This site on a gammaproteobacterial protein-disulfide isomerase poses a mixed chemical problem. Acidic and basic side chains sit among aromatic rings, exposed loop backbone and a glutamine-rich helix, so a binder has to cover nonpolar surface without stranding the polar groups beside it.

Target sequence: MVKVHYFFDPMCGWCYGATYLLAAIAANTEIMLTLHPGGMIDNKAIEPNFRSHILANDERIAKMTGAQFGEKYIQRVKGNDEMILDSFITARAILTAKQLGIAPLDMLKAIQQAHYVDGKQVNHPEVLEELSAKLGLEGAQWHKAMNANLGIEQEEIQKSQLLMQKLQVHGYPTLILEVNNKFIVLPHTELYGKPDEWRKLVDSYIRSDSSTSQTNM

Starting nanobody (VHH): QVQLVESGGGMVQPGGSLRLSCAASGFSLSGYRMSWVRRAPGKGPEWVSTIFVRGNATSYADSVKGRFTISRDNAKNTLYLQMNSLKPEDTALYYCARGSFYISPDFFYHWGQGTQVTVSS

Predicted structure:
Amino acid sequence: MVKVHYFFDPMCGWCYGATYLLAAIAANTEIMLTLHPGGMIDNKAIEPNFRSHILANDERIAKMTGAQFGEKYIQRVKGNDEMILDSFITARAILTAKQLGIAPLDMLKAIQQAHYVDGKQVNHPEVLEELSAKLGLEGAQWHKAMNANLGIEQEEIQKSQLLMQKLQVHGYPTLILEVNNKFIVLPHTELYGKPDEWRKLVDSYIRSDSSTSQTNM
Amino acid sequence: QVQLVESGGGMVQPGGSLRLSCAASGFSLSGYRMSWVRRAPGKGPEWVSTIFVRGNATSYADSVKGRFTISRDNAKNTLYLQMNSLKPEDTALYYCARGSFYISPDFFYHWGQGTQVTVSS
């Protein structure tokens, strides 16, 4: 069994830039993909004098990964309106979507699109409800599940933190391949913008595991 | 303006101790993941330790585990690194970093000038 652990944070721009690499992993039926949410920022407004750093960093992400930052988002960052980031409510939305049968990666992509392209305030429950509706969930079902799940994000983030310590993971995004109780850090940053090379690398670990098993038999 | 100012470095003999401080201004430490990172002579940045947002969960590089302790005082808006049993290989310029984003070899999201720690006989 080949497993991939994705350590991420919903409010992390580099995680947004890396999301395209996850498509190849999610499409591979021989891989179990597990998302491990981070708790990088707890409902805090971005300081006005930090916004230029965000814009500069976003340009670098775009150049390296091909990720698109939408005009509405760019205008929001350049503006003076309050901009709150919340890793915890967004993680709860991902976990709630999973409970309701939506792939966690699909909700993560919806949150990232809403934030980085559409400039929406994804810390607002009504925005998250809108995203859930786009993914085929009923609003009453979503509202009830989000309320029932108060605190689940703290528990899951704590599990992620313990696993990060065990595996010496110290930042986001990080992709770890687990095969035969061995853990390998995937060099995803070297393969930004190179989807065919990325897919071949991931496939090579699957083929190597099969060859090793055949050799031992 | 958002600033991080490191202090408490110095020269110490092997086996000695130092306590580094990182005073934050322009934002509240309590809402952010905070890290210590070091840069040894001729080497790239090396992650040392992280303190997470909620609770007091901490994480350490294997090279410092058991010897270093990260902590924070939210009332003073200050991050600390207690360094015990110091070794010559701990010699580096030490930075605190606001960890709302990952610190890769190429990135320090928000940090100061650093404080020098030198461990020698």

Every structure and binding outcome here is a computer prediction, with nothing measured. Numbering is sequential along each chain and follows no antibody scheme. Each design is built on and compared with the baseline, meaning the best design so far, and its substitutions carry forward only if they improve on it.

## Design 1: Y109D

Y109, in the binder's CDR3, only grazes target F50 and N57. The binder with Y109D is predicted to underperform the baseline. No reliable pose emerges, so there are no new contacts to read. One possibility is that a carboxylate is costly to desolvate near a phenylalanine, where a tyrosine ring sits comfortably.

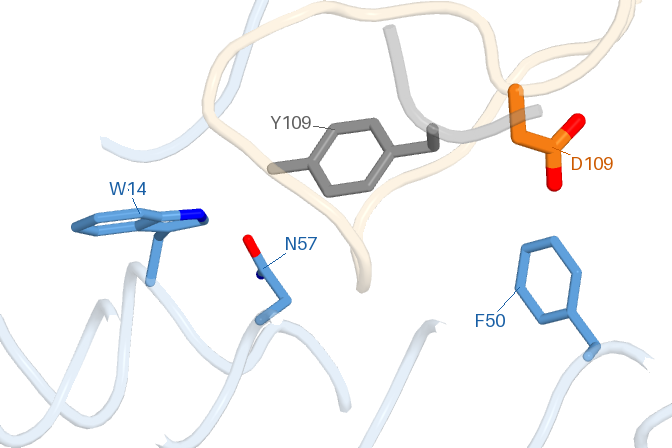
Y109D near target W14, F50 and N57, with the old side chain in gray, the new one in orange and target residues in blue. The close-ups each come from a single predicted structure, whose polar contacts are dashed; the text counts only contacts that most of the models share.

## Design 2: S59W

S59 in CDR2 makes marginal contact with target Q165. With S59W, the modelled complex seems more loosely bound. The indole lies against target M164 and Q165, and binder R54 gains a hydrogen bond to target Q154, but the backbone of binder Y60 loses its hydrogen bond to target Q168. The large ring may buy its surface by displacing the neighboring framework.

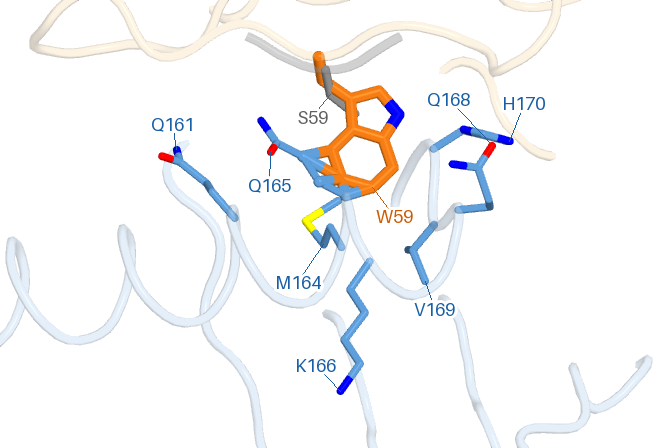
S59W beside target Q161, M164, Q165 and Q168.

## Design 3: S100Y+F101L

In CDR3, S100 brushes target M40, while F101 has no consistent partner. S100Y+F101L is predicted to make the nanobody bind about the same, so the baseline stays. Y100 finds no stable contact, L101 forms a backbone-to-backbone hydrogen bond with target Y172, and binder Y102 leaves target H170. The gain and loss may roughly cancel.

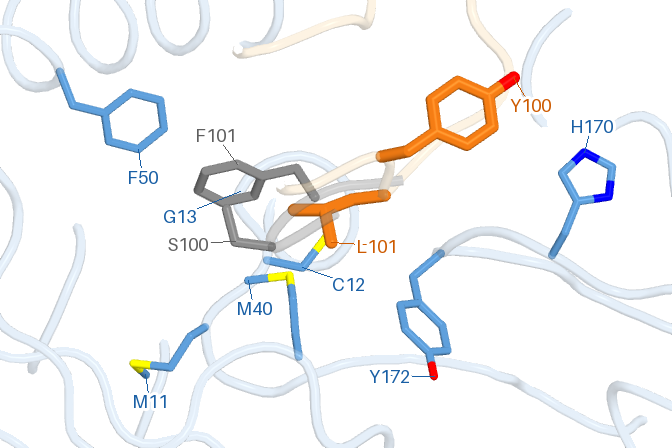
S100Y+F101L with target C12, M40, F50, H170 and Y172.

## Design 4: V53P+S104D

V53 in CDR2 rests against target M40, D42 and F88, and S104 in CDR3 has no lasting contact. As a result of V53P+S104D, predicted affinity increases, and this becomes the baseline.

P53 fits against target G39, D42 and F88, binder R54 adds close contact with target D42, and D104 forms a salt bridge with target R60. Proline may steady the loop while aspartate puts an idle position to work, but neither is tested alone, so the credit cannot be divided.

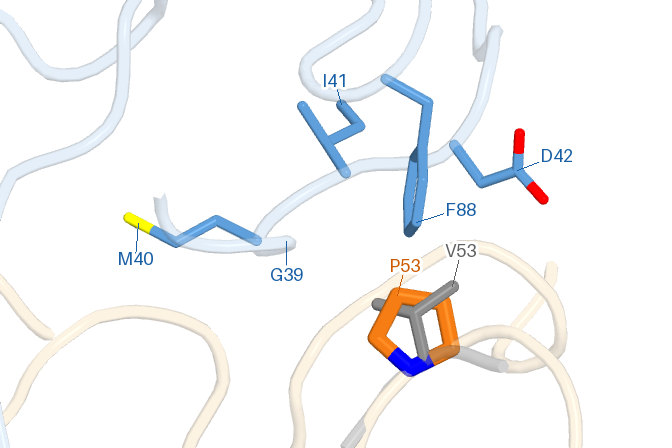
V53P among target G39, M40, I41, D42 and F88.

## Design 5: P53K+D104Y

Binder P53 sits against target G39, D42 and F88, and binder D104 pairs with target R60. P53K+D104Y is likely a major setback for predicted binding. The variant has no trustworthy pose. Tyrosine cannot keep the salt bridge, and a long, charged lysine may suit proline's niche poorly despite the nearby acid. Either or both could be responsible.

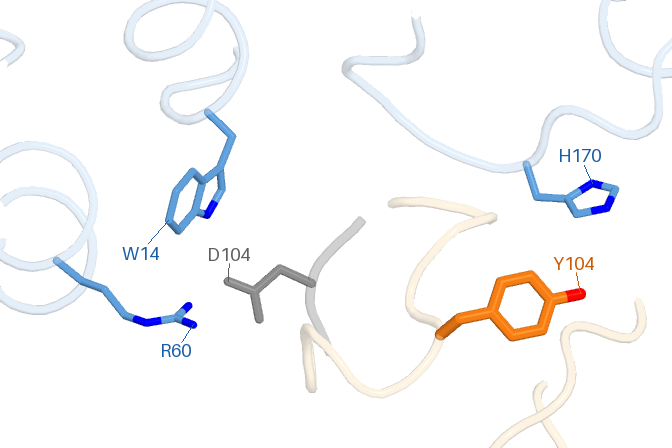
D104Y laid onto the earlier design's pose, near target W14, R60 and H170.

## Design 6: G31E+R98N

G31 in CDR1 shares a backbone hydrogen bond with target D42. R98 in CDR3 forms a salt bridge with target E47 and touches target F50. Against the target, G31E+R98N is expected to make for a far worse binder.

E31 reaches target K44 but loses the backbone bond, and N98 keeps only the contact with target F50. Binder S100 also loses a hydrogen bond to the backbone of target Y172. Removing these polar anchors together plausibly explains the size of the drop.

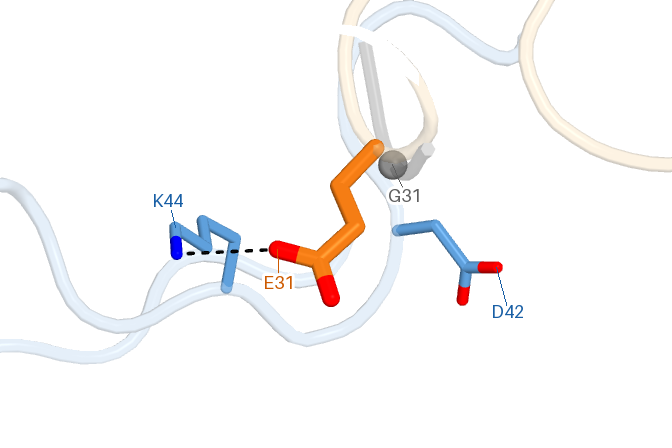
G31E next to target D42 and K44.

## Design 7: R33Y

R33 in CDR1 lies along target M40, pairs with its backbone, and also hydrogen bonds to the backbone of target H170. The binder with R33Y falls short of the baseline in predicted binding. Y33 touches target M40 and Y172 but makes neither hydrogen bond, and binder P53 comes away from target D42 and F88. A rigid ring probably cannot fit here without disturbing the backbone pairing.

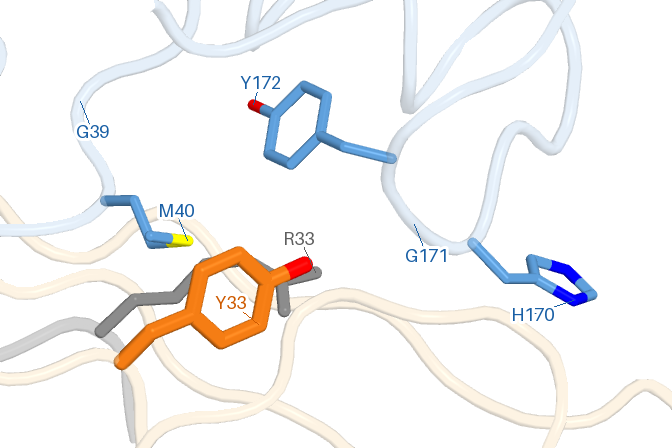
R33Y with target G39, M40, H170, G171 and Y172.

## Design 8: R33M

The starting point is again binder R33, with its hydrogen bonds to the backbones of target M40 and H170. With R33M, the computed complex seems more tightly bound, and the substitution joins the baseline.

M33 keeps the backbone pairing and nestles against target M40 and Y172, while binder F52 gains contact with target M164. The bond to target H170 appears dispensable. Tyrosine reaches the same side chains, so methionine's advantage is probably that it flexes to fill this nonpolar space with the backbone still in place.

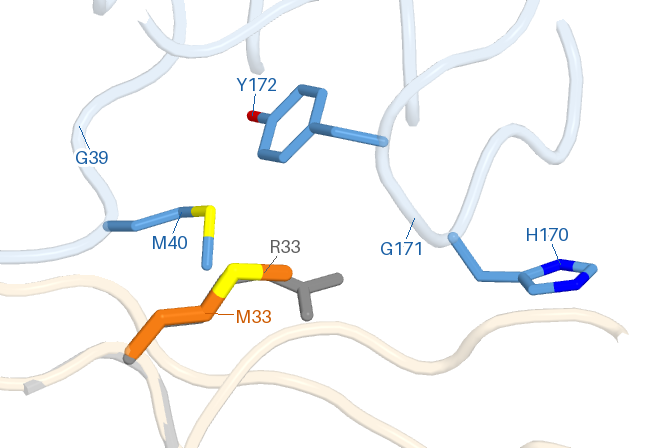
R33M with target G39, M40, H170, G171 and Y172.

## Design 9: S100F

In the current baseline, S100 of CDR3 touches target M40. S100F is predicted to make the nanobody bind worse. The ring meets target H170, G171 and Y172 instead, and binder V2 loses target N49. These contacts do not clearly explain the result, though they show that reaching more residues need not help.

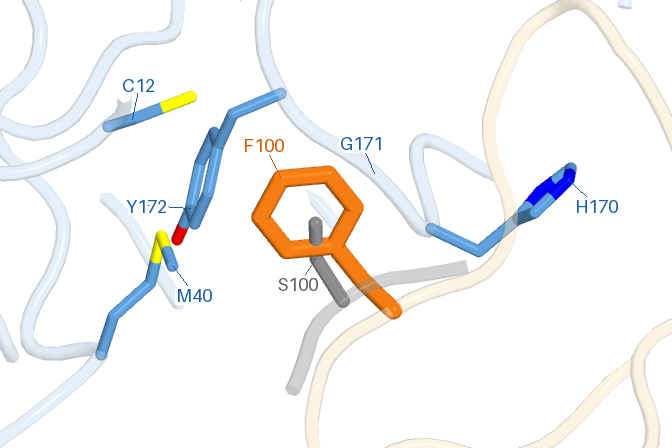
S100F near target C12, M40, H170, G171 and Y172.

## Design 10: Y32F+S100L

Y32 in CDR1 leans on target I41 and K44 and hydrogen bonds to target E47, while binder S100 contacts target M40. As a result of Y32F+S100L, computed affinity decreases.

F32 keeps the ring contacts but has no hydroxyl for the hydrogen bond. L100 settles on no partner, and binder M33 loses target Y172. The missing hydroxyl, the added bulk or both may be at fault.

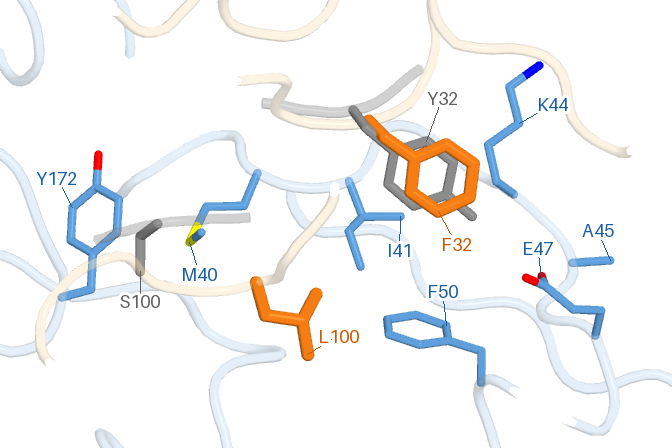
Y32F+S100L with target M40, I41, K44, E47 and Y172.

## Design 11: G31D+Y102L

Binder G31 pairs with the backbone of target D42, and Y102 in CDR3 now rests on target W14. The prediction marks G31D+Y102L as a large setback.

D31 keeps the backbone bond and gains a salt bridge with target K44, but it also brings negative charge close to target D42. L102 contacts target H170 in place of W14. Charge repulsion and the lost tryptophan contact are both plausible costs.

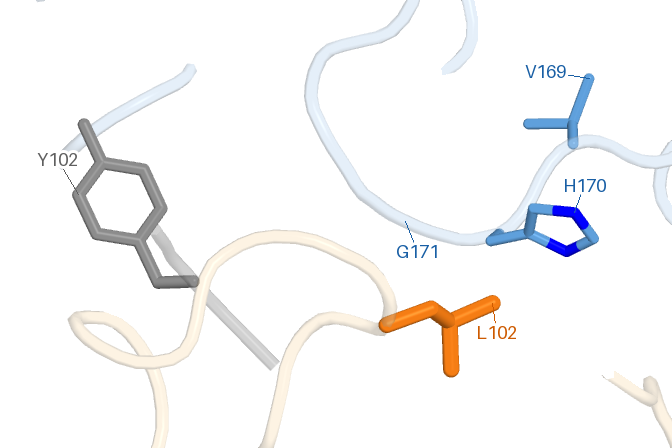
Y102L, with the old binder laid onto the new pose, near target V169, H170 and G171.

## Design 12: Y102E

Here binder Y102, the neighbor of target W14, changes alone. Y102E makes for an essentially unchanged binder in the prediction, and the baseline keeps tyrosine. E102 still lies against target W14, perhaps through its methylene groups, which suggests that this position does not require an aromatic ring.

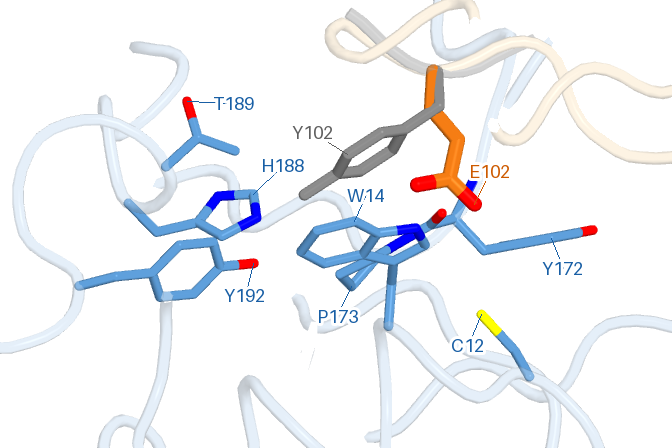
Y102E among target C12, W14, Y172 and H188.

## Design 13: G31D+A57Q

Binder G31 has its backbone bond to target D42, and A57 in CDR2 touches target Q161. The binder with G31D+A57Q is expected to bind less well than the baseline.

D31 again pairs with target K44 while sitting near the like-charged D42, and Q57 spreads across target Q158, Q161 and L162. Suspicion falls on G31D because it recurs in a losing pair, although neither pair isolates it.

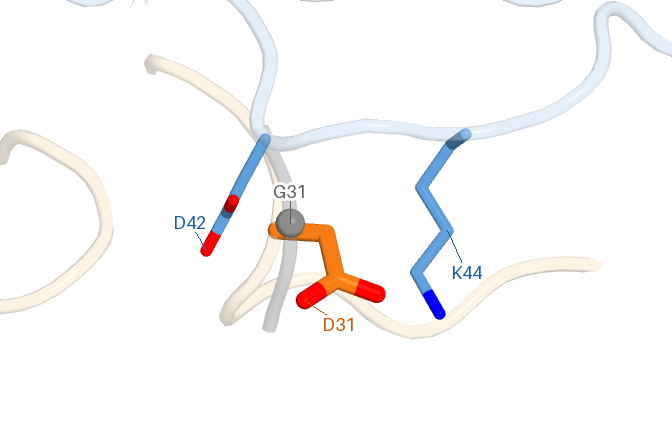
G31D next to target D42 and K44.

## Design 14: G31S

This substitution adds a small, neutral side chain to binder G31, the backbone partner of target D42. With G31S, the modelled complex seems more loosely bound.

S31 keeps the hydrogen bond and touches target K44, and binder I103 gains target W14, so the contacts show no obvious penalty. Charge cannot be the whole story at this position. Glycine may permit a backbone shape or close approach that serine, aspartate and glutamate all hinder.

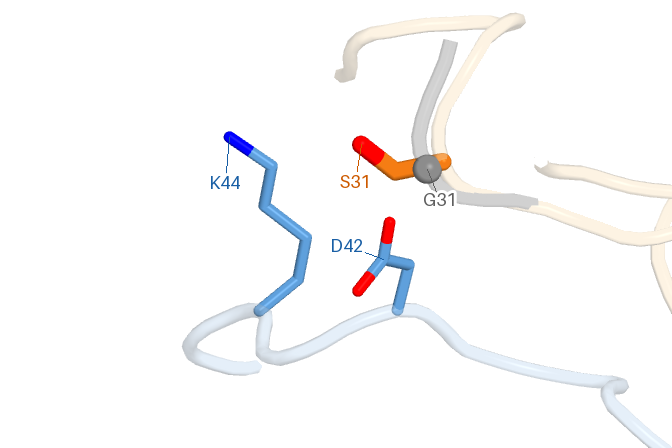
G31S next to target D42 and K44.

## Design 15: R54Q+Y102F

R54 in CDR2 forms a salt bridge with target D42 and lies along target F88 and Q154, while binder Y102 touches target W14. R54Q+Y102F is predicted to weaken binding.

Q54 keeps target F88 and hydrogen bonds to target Q154, but the salt bridge is gone. F102 moves to target H170, as leucine does. Neutral hydrogen bonds may be a poor trade for the charge pair, though leaving target W14 could also contribute.

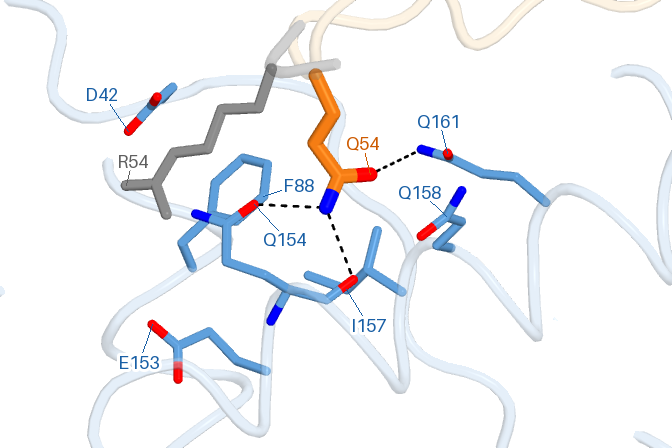
R54Q with target D42, F88, E153 and Q154.

## Design 16: F52L+G99A

F52 in CDR2 contacts target Q161 and M164, and G99 in CDR3 just skims target M40. As a result of F52L+G99A, predicted affinity increases, and both substitutions are kept.

L52 retains only target Q161, and A99 still hardly reaches target M40. However, the pose shifts: binder A57 meets target Q158, and binder S59 hydrogen bonds to target Q161. The smaller leucine may let CDR2 settle along the helix, or alanine may stiffen the base of CDR3. Their effects are not separated.

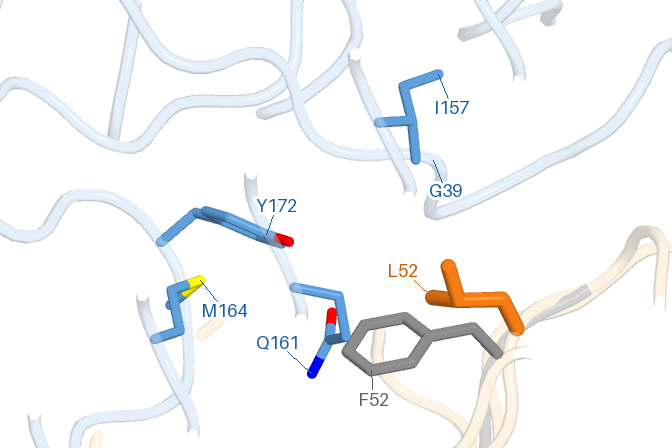
F52L near target G39, I157, Q161, M164 and Y172.

## What the predictions favor

The best design overall is design 16, which carries R33M+F52L+V53P+G99A+S104D and is predicted to bind far better than the start.

Final sequence: QVQLVESGGGMVQPGGSLRLSCAASGFSLSGYMMSWVRRAPGKGPEWVSTILPRGNATSYADSVKGRFTISRDNAKNTLYLQMNSLKPEDTALYYCARASFYIDPDFFYHWGQGTQVTVSS

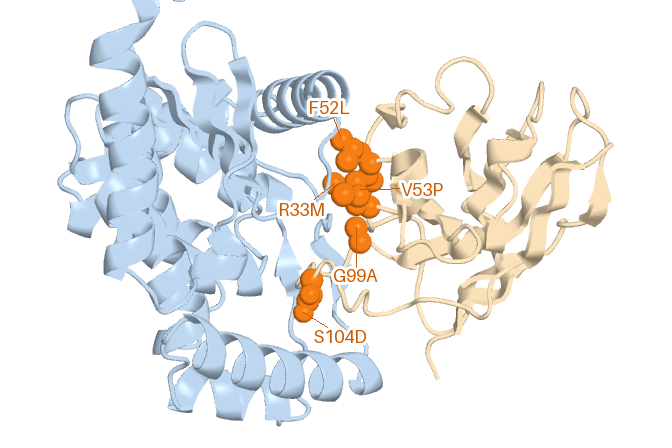
The whole final complex, with the target in pale blue, the binder in pale orange and side chains that differ from the start as orange spheres.

The predictions favor a binder whose CDR1 pairs backbone to backbone with target M40 and D42. That means glycine at binder position 31, the Y32 ring against target I41 and K44, and a flexible, nonpolar methionine at 33. Around this core, they favor complementary charges: binder R54 with target D42 and E153, binder R98 with target E47, and binder D104 with target R60. The evidence for those salt bridges comes from paired substitutions, so their individual worth is uncertain.

In CDR2, the favored side chains are modest in size, with P53 against target G39 and F88, and L52 and S59 along the helix bearing target Q161. Framework Y60 and D62 hydrogen bond to target Q168. In CDR3, Y109 is worth keeping and ends up against target F50 and H53, while position 102 tolerates glutamate.

On the binder, the predictions argue against a side chain at 31, an aromatic ring at 33, tryptophan at 59, aspartate at 109 and giving up established salt bridges. Bulk at 100 brings no gain in any design tried. Across this site, extra contact tends to be a poor trade when it costs a backbone pairing or a charge pair.